# Antibody variants against adenosylcobinamide kinase

The target is bacterial adenosylcobinamide kinase: MLDRHLSHLIVGGARSGKSRHCLHLARMLRARVAFVATAQAGDADMAARIARHRAERPPSWLTVEEPFDLPAACRRLTGRADLLLVDCLTLWVSNRLLRGDDDTAILRGADDLAAVMAARAASLLIVSNEVGAGVHPPTAAGLRFQDLLGLVNQRVAQAADRVTLMVAGIPLSVKDPSGTGSTDTPESPHDQPLQAP

The starting Fv, with its heavy (H:) and light (L:) chains each numbered sequentially: VH: QVQLQQPGAELVKPGASVKLSCKASGYSSTGSFMHWVKQRPGRGLEWIGRINLVFGGTAYNEKFKSKATLTVDKPSSTAYMALSSLTSADSAVYYCARSRSASYPAGDYWGQGTTLTVSS VL: QAVVTQESALTTSPGETVTLTCRSSTGADIGFYLVNWVQEKPDHLFTGLIGGTDDRIPGVPARFSGSLIGDKAALTITGGQTEDEAIYFCALVQGSTAVFGGGTKLTVL

Backbone model:
């Protein structure tokens, strides 16, 4: 039995299988699970999706609805669960933007979540959407959301021990605890001040 | 200094519907949820449901899904609970409680309650 | 839906520590819930005390604390005062829904 808690970010596009893969990983760990849901029903279609997604989860899991203060909710749960499933950062960022929170406050929230991950008091399995690989949003608000979610994903990925990209239902390891997954890059030259001649 | 204002009493006949209001003043950005609670004498508290004041998303106690409908009017900062097909079992005091969390029906602020009497 | 059980009544004295408990009668592990505590004083004055099992709501005196003890949730009043005479309700929360218990009447003599 590993006695080390790990954090894992799973990213992918719509219908990429990211939530299903998250559930699969959680079931394999045989842990006490808390599911932290960020979704909010704004219409009947979203409500049906939420209900269907909930029906796929074991009834024994603690389910917590937290659309806004995700880091604080996770922190409180680390004493009660061995594994926290966070679904998802995408809706978390969207919820805060639609509430009128500014970008700085949302990015501080990402840093606060990273601190919860770094504390290693429980394992975290976090779902988000990959951004920037698809069609550009047609509005300025959509572009702002896409940019901000991308920045949140980067901060969370930096803190995560594992990062998985879901491609058409197939997991691709992007980062793992041995330092890298399939994204090992050589050290780039860093900028140094030029010395005056 | 948030206050939740509810009408003191409503008298209605069986079979009717009523819409109970809960108006917030001194609104705080940390109170994004409104919970509704029923109290009958000698029967304790029953959680009816809650509404997200930002998005309007609701969750209900299964017992009340066909009885209660929660809405919010953001311009007036007023939450509403409509109760339908009223019977004497619906006679109770109904409270609104505003909370920062969907998981906190305990509420940071409570209204004084509306006494609903359903009488034939 | 959970069935929530609380003591019907407890008596304490000023300065004493008293613990109120809350559990699910349907056998579900209390750790699968977030627990809330609400105080009702005699003129129908409700005050939220604890959310998230142990998260004291802002403005609530420090003598109130929430915890889990064995298969029960607990509200502990350390150094109880005469104004703490009230009815205390717990609520068990999971997912999008909550269920209140029947309440405990605390008498302070």
């Amino acid at each position: 039995m590993l006695d080390r808690h790990l954090s894992h970010l799973i990213v992918g596009g719509a219908r990429s299988g990211k939530s299903r893969h998250c559930l699969h990983l959680a079931r394999m760990l045989r842990a006490r699970v808390a599911f932290v849901a960020t979704a909010q029903a704004g219409d009947a279609d979203m409500a049906a999706r939420i209900a269907r997604h909930r029906a796929e989860r074991p009834p024994s899991w603690l389910t917590v609805e937290e659309p806004f203060d995700l880091p604080a909710a996770c922190r409180r749960l680390t004493g009660r669960a061995d594994l926290l499933l966070v679904d998802c950062l995408t809706l978390w960022v969207s919820n805060r933007l639609l509430r009128g929170d500014d970008d700085t406050a949302i990015l501080r929230g990402a840093d606060d979540l990273a601190a919860v991950m770094a504390a290693r008091a429980a394992s975290l399995l976090i779902v988000s959407n990959e951004v920037g690989a698809g069609v550009h949003p047609p509005t300025a608000a959509g572009l702002r959301f896409q940019d901000l979610l991308g920045l949140v994903n980067q901060r969370v990925a930096q803190a995560a021990d594992r990062v998985t990209l879901m491609v058409a239902g197939i997991p691709l390891s992007v980062k793992d605890p041995s330092g890298t997954g399939s994204t090992d890059t050589p050290e780039s030259p860093h900028d140094q001040p030029l010395q005056a001649p | 200094q948030v206050q939740l204002q509810q009408p003191g009493a409503e008298l209605v006949k069986p079979g009717a519907s009523v819409k109970l209001s809960c108006k917030a003043s001194g609104y705080s950005s940390t109170g994004s949820f409104m919970h509704w609670v029923k109290q009958r004498p000698g029967r304790g508290l029953e959680w009816i449901g809650r509404i997200n004041l930002v998005f309007g998303g609701t969750a209900y106690n299964e017992k009340f899904k066909s009885k209660a409908t929660l809405t919010v009017d953001k311009p007036s900062s007023t939450a509403y609970m409509a109760l339908s097909s009223l019977t004497s079992a619906d006679s109770a005091v109904y409270y609104c409680a505003r909370s920062r969390s969907a998981s906190y029906p305990a509420g940071d602020y409570w209204g004084q309650g509306t006494t609903l009497t359903v009488s034939s | 839906q959970a069935v929530v059980t609380q003591e019907s009544a407890l008596t304490t004295s000023p300065g004493e520590t008293v613990t109120l408990t809350c559990r699910s009668s349907t056998g579900a592990d209390i750790g699968f819930y977030l627990v809330n505590w609400v105080q009702e004083k005699p003129d129908h004055l409700f005050t939220g005390l604890i959310g998230g099992t142990d998260d004291r709501i802002p403005g609530v005196p420090a003598r109130f604390s929430g915890s889990l003890i064995g298969d029960k949730a607990a509200l502990t009043i350390t150094g109880g005062q005469t104004e703490d005479e009230a009815i205390y309700f717990c609520a068990l929360v999971q997912g999008s829904t909550a269920v209140f218990g029947g309440g405990t009447k605390l008498t302070v003599l």

Every structure and outcome here is a prediction, and none rests on measurement.

## H:valine 54 to tyrosine, L:valine 93 to methionine

H:Val54, in CDR-H2, rests against the target's Phe68 and Arg99, while L:Val93, in CDR-L3, only grazes its Leu62. The variant ranks far lower than the starting design, which remains the template. No reliable binding mode emerges. Both replacements are larger, so crowding is plausible, but neither can be singled out.

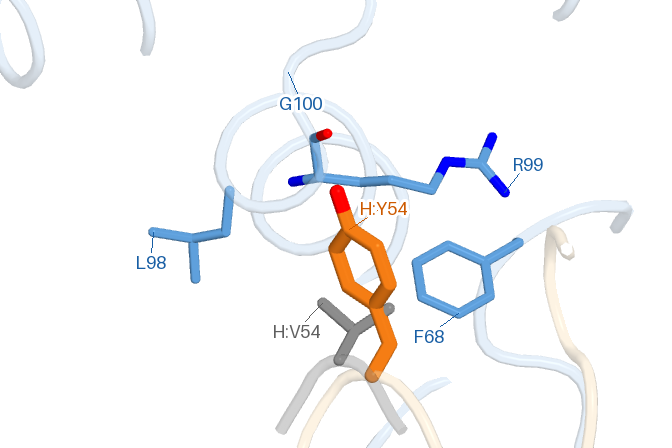
H:valine 54 to tyrosine near Phe68, Leu98 and Arg99, with old side chain gray, new orange and target residues blue. Only one of the repeated predictions is pictured each time, with dashes for its possible hydrogen bonds; the text counts only contacts that most of the models share.

## H:serine 32 to methionine, H:phenylalanine 55 to threonine

H:Ser32, in CDR-H1, touches target Phe68, and H:Phe55, in CDR-H2, spans Gln40, Phe68, Asn95 and Leu98. This pair underperforms badly in silico and is dropped, its placement uncertain. Threonine probably cannot cover the ring's broad patch, though methionine may also crowd Phe68.

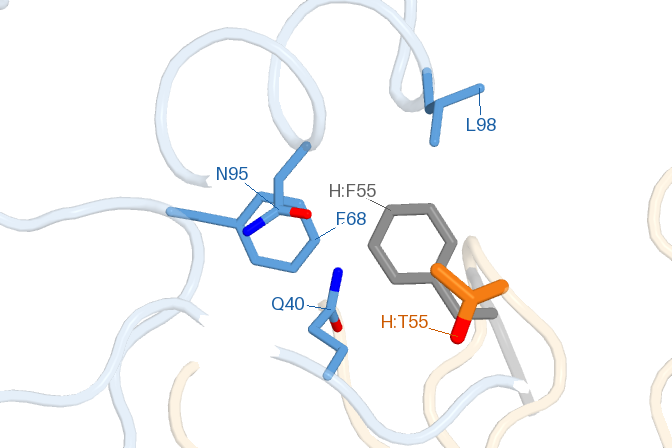
H:phenylalanine 55 to threonine near Gln40, Phe68, Asn95 and Leu98.

## L:phenylalanine 32 to arginine, L:glycine 95 to aspartate

L:Phe32, in CDR-L1, lies against target Ser60, and L:Gly95, in CDR-L3, shares a backbone hydrogen bond with strand residue Thr63. The variant comes out ahead in the prediction and becomes the template.

L:Arg32 merely brushes Pro59, Ser60 and Leu62. L:Asp95 gives up the backbone bond but reaches helical Arg54, packing against it and forming a salt bridge. That new contact may outweigh the losses, which include L:Gln94's packing with Leu62.

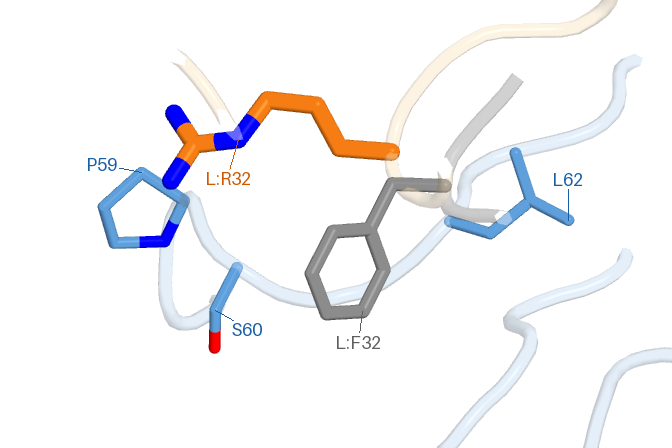
L:phenylalanine 32 to arginine near Pro59, Ser60 and Leu62.

## H:arginine 50 to phenylalanine, L:tyrosine 33 to leucine

H:Arg50, in CDR-H2, forms a salt bridge with target Glu65, and the backbone of L:Tyr33, in CDR-L1, hydrogen-bonds to Arg80. The changes are predicted to be strongly deleterious, so the template stays. The complex cannot be modelled with confidence. Replacing Glu65's charged partner with a nonpolar ring is a likely cause, although leucine may contribute.

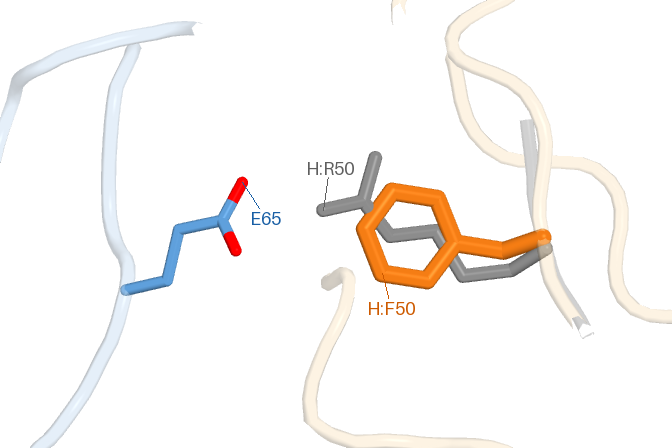
H:arginine 50 to phenylalanine beside Glu65, overlaid on the template's pose.

## H:asparagine 52 to glutamine, H:glycine 57 to valine

In CDR-H2, H:Asn52 hydrogen-bonds to target Gln40, and H:Gly57 just reaches Ala41. The variant is inferior by the score and is set aside.

H:Val57 nestles against both loop residues, but the longer H:Gln52 loses the hydrogen bond. CDR-H3 gains contacts with Glu66 and Ala73, while CDR-H1 loses some with Pro67, Phe68 and Arg99. The added packing apparently fails to compensate.

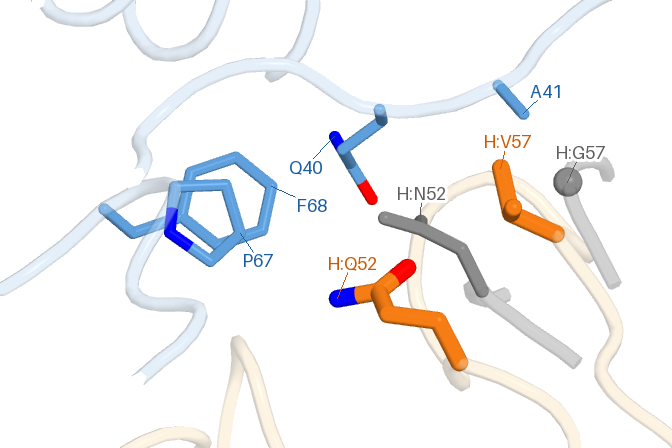
H:asparagine 52 to glutamine and H:glycine 57 to valine near Gln40, Ala41, Pro67 and Phe68.

## H:glycine 57 to serine, L:aspartate 95 to asparagine

H:Gly57 makes little contact with target Ala41, whereas L:Asp95 holds Arg54 through packing and charge. The variant outperforms the template in silico and replaces it.

H:Ser57 hydrogen-bonds to Gln40 and touches Ala41, so a small hydroxyl seems to suit this loop. L:Asn95 still leans on Arg54 without the salt bridge, suggesting that a negative charge is dispensable there.

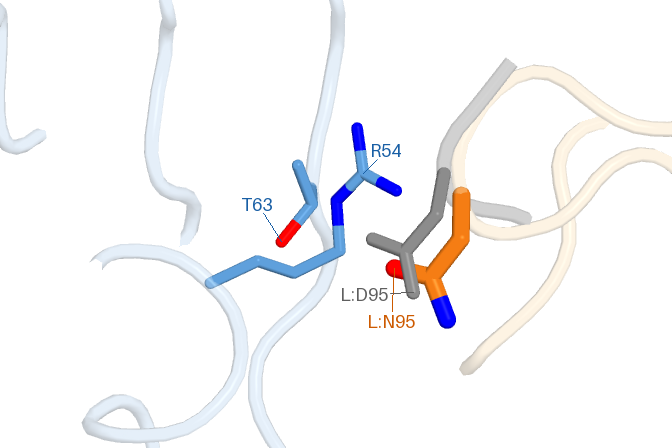
L:aspartate 95 to asparagine near Arg54 and Thr63.

## H:alanine 102 to histidine, L:leucine 34 to valine

H:Ala102, in CDR-H3, sits against target Glu65, and L:Leu34, in CDR-L1, covers strand residues Leu62 and Val64. The pair comes out far behind in the prediction, with no dependable pose, and is discarded. Histidine may be too bulky, valine too short, or both.

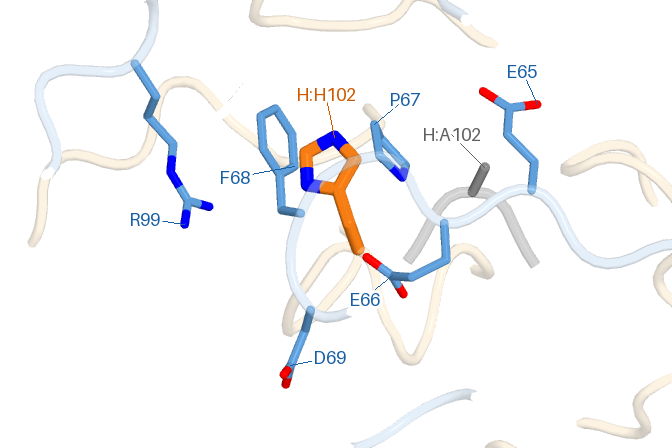
H:alanine 102 to histidine near Glu65 to Asp69 and Arg99, overlaid on the template's pose.

## H:serine 28 to threonine, H:phenylalanine 33 to tyrosine

In CDR-H1, H:Ser28 has no lasting target contact, while H:Phe33 lies against Pro67 and Phe68. The changes are predicted to be neutral, and the template is retained.

H:Thr28 likewise stays clear of the target. H:Tyr33 keeps Pro67 and exchanges Phe68 for a hydrogen bond to Glu65, as some packing disappears elsewhere. The polar gain may roughly offset these losses.

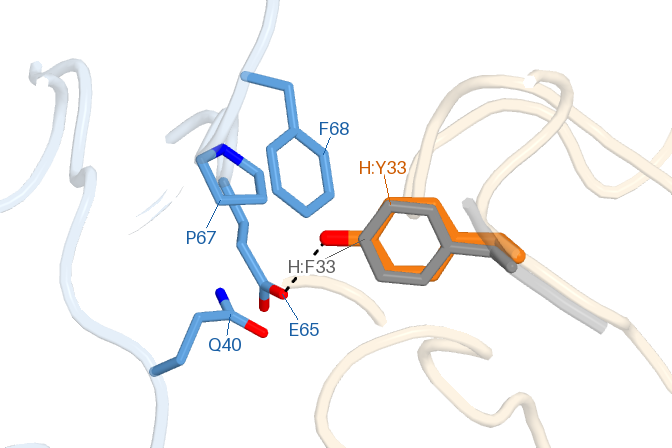
H:phenylalanine 33 to tyrosine near Gln40, Glu65, Pro67 and Phe68.

## H:serine 57 to glycine, H:tyrosine 104 to leucine

H:Ser57 engages target Gln40 and Ala41, and H:Tyr104, in CDR-H3, skims Arg76. This variant ranks lower and is not kept.

H:Gly57 makes no consistent contact, and H:Leu104 remains marginal. Hydrogen bonds to Arg99 and Glu66 appear elsewhere, while L:Leu34 loses Leu62. The result fits a useful role for serine, though the change is not isolated.

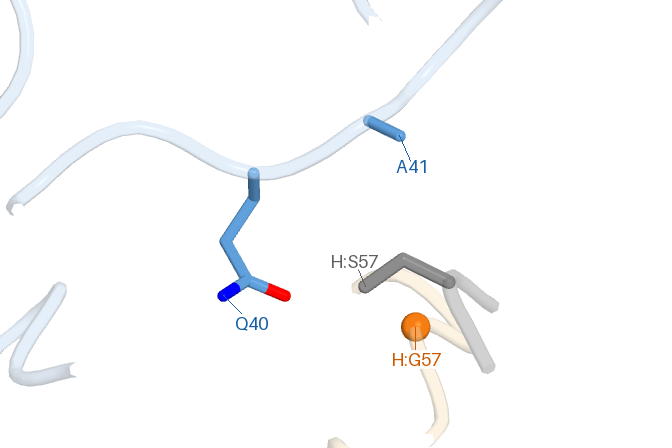
H:serine 57 to glycine near Gln40 and Ala41.

## H:asparagine 52 to histidine, H:valine 54 to tyrosine

H:Asn52 hydrogen-bonds to target Gln40 and touches Phe68, and H:Val54 meets Phe68 and Arg99. The variant underperforms in silico, leaving the template in place.

H:His52 contacts Gln40 and Pro67 without the hydrogen bond, and neighboring contacts shift, with H:Phe55 losing Leu98. H:Tyr54 keeps valine's partners, so tyrosine can fit here. Both replacements of H:Asn52 forfeit the Gln40 bond, a plausible shared weakness.

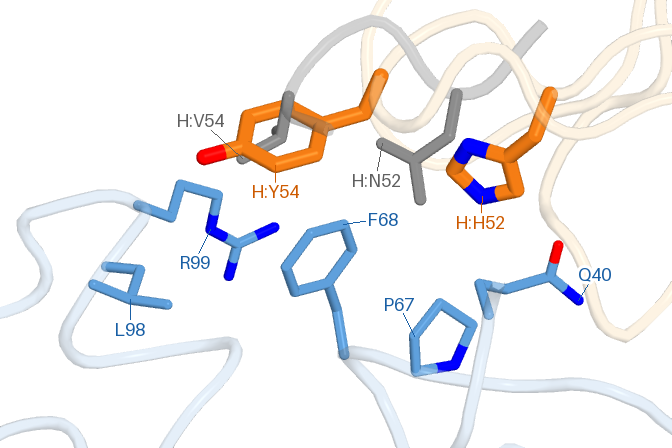
H:asparagine 52 to histidine and H:valine 54 to tyrosine near Gln40, Pro67, Phe68, Leu98 and Arg99.

## H:valine 54 to alanine, L:serine 96 to glycine

H:Val54 adjoins target Phe68 and Arg99, while L:Ser96, in CDR-L3, hydrogen-bonds to Glu65. The pair is greatly inferior by the score and goes no further. Its binding mode is unresolved, but trimming nonpolar surface and removing a hydroxyl could weaken two anchors at once.

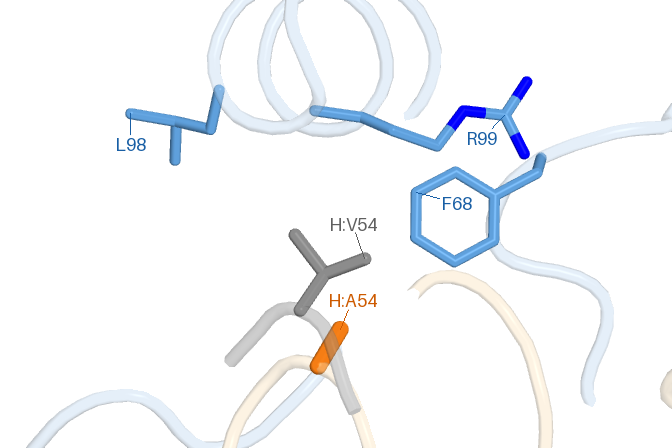
H:valine 54 to alanine near Phe68, Leu98 and Arg99.

## H:arginine 50 to tyrosine, H:valine 54 to threonine

H:Arg50 pairs with target Glu65, and H:Val54 supplies nonpolar contact to Phe68 and Arg99. The variant ranks much lower, gives no trustworthy pose and is dropped. Both aromatic replacements of H:Arg50 accompany large declines, which points to its charge, although threonine's polarity may also suit Phe68 poorly.

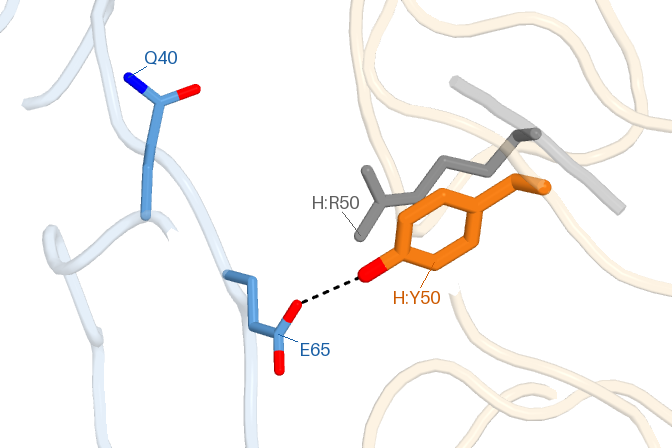
H:arginine 50 to tyrosine near Gln40 and Glu65.

## L:leucine 34 to glutamate, L:glutamine 94 to asparagine

L:Leu34 lies over target Leu62 and Val64, while L:Gln94, in CDR-L3, only grazes Pro59. The changes are predicted to be beneficial, and the variant becomes the template.

L:Glu34 preserves both contacts and takes over the Arg76 salt bridge from L:Asp55, as H:Tyr104 settles against that arginine. L:Asn94 touches Leu62 and hydrogen-bonds to the backbone of Trp61 and Thr63, and L:Asn95 gains packing and a backbone bond with Thr63. The shorter amide probably fits the strand better, though glutamate may share the credit.

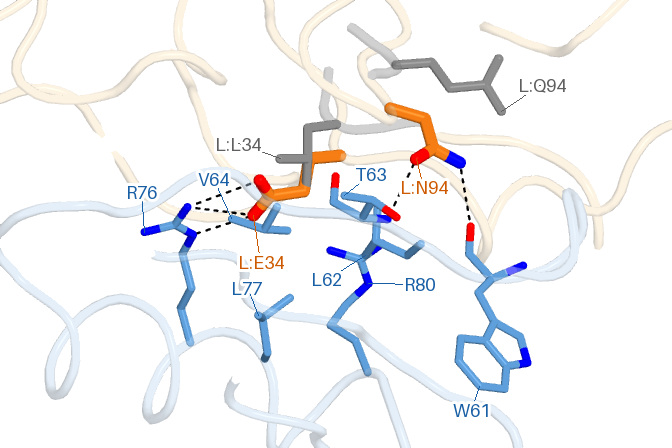
L:leucine 34 to glutamate and L:glutamine 94 to asparagine near Trp61 to Val64, Arg76, Leu77 and Arg80.

## H:phenylalanine 33 to tyrosine, L:asparagine 94 to glutamine

H:Phe33 contacts target Pro67 and Phe68, and L:Asn94 grips Trp61, Leu62 and Thr63. The variant comes out behind in the prediction, so the template stands.

H:Tyr33 bonds to Glu65 but loses both packing partners. L:Gln94 retreats to a glancing contact with Pro59, and L:Asn95 releases Thr63, despite gains elsewhere at Arg76 and Arg80. Since tyrosine appeared in a neutral variant earlier, the lost strand bonds are the likelier cause.

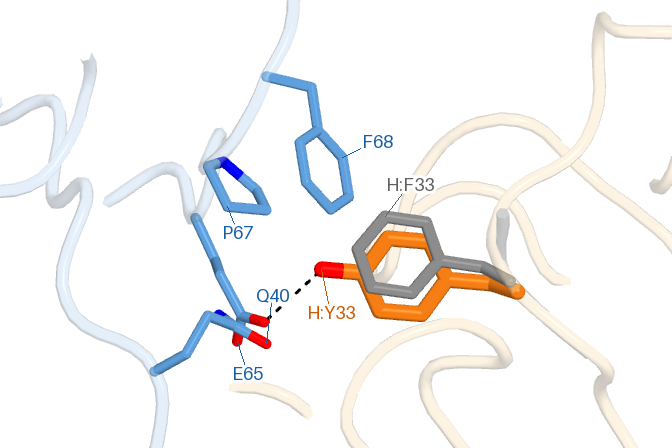
H:phenylalanine 33 to tyrosine near Gln40, Glu65, Pro67 and Phe68.

## The resulting design

The best design carries H:Ser57, L:Arg32, L:Glu34, L:Asn94 and L:Asn95. It ranks far higher than the start, with a confidently predicted interface: VH: QVQLQQPGAELVKPGASVKLSCKASGYSSTGSFMHWVKQRPGRGLEWIGRINLVFGSTAYNEKFKSKATLTVDKPSSTAYMALSSLTSADSAVYYCARSRSASYPAGDYWGQGTTLTVSS VL: QAVVTQESALTTSPGETVTLTCRSSTGADIGRYEVNWVQEKPDHLFTGLIGGTDDRIPGVPARFSGSLIGDKAALTITGGQTEDEAIYFCALVNNSTAVFGGGTKLTVL

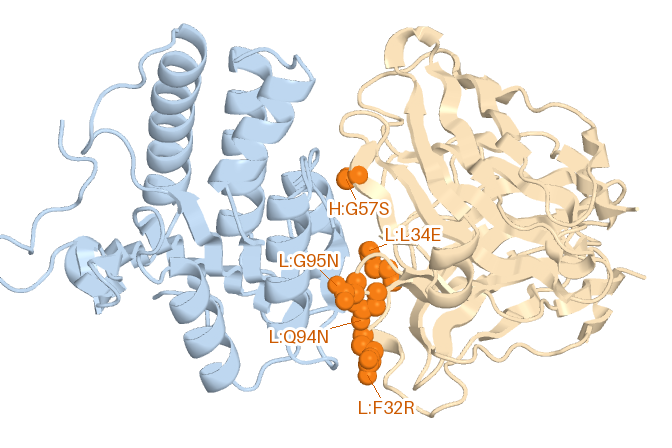
The final complex, with target pale blue, binder pale orange and changed side chains as orange spheres.

## What the target wants

Because the changes came in pairs, individual preferences are inferences. Around target Phe68, the predictions favor nonpolar cover from H:Phe33, H:Val54 and H:Phe55, with small H:Ser32 alongside. Gln40 suits the short polar side chains of H:Asn52 and H:Ser57. Glu65 is best served by positive H:Arg50, the hydroxyl of L:Ser96 and compact H:Ala102.

On the light chain, they favor asparagines at L:94 and L:95 to bond with the Trp61 to Thr63 backbone and Arg54, and glutamate at L:34 to cover Leu62 and Val64 while reaching Arg76. L:Arg32 bonds to Pro59's backbone, and L:Thr53 and the CDR-L1 backbone hold Arg80.

The predictions disfavor aromatics at H:50, larger residues at H:52 or H:102, smaller ones at H:54 or H:55, and the longer amide at L:94.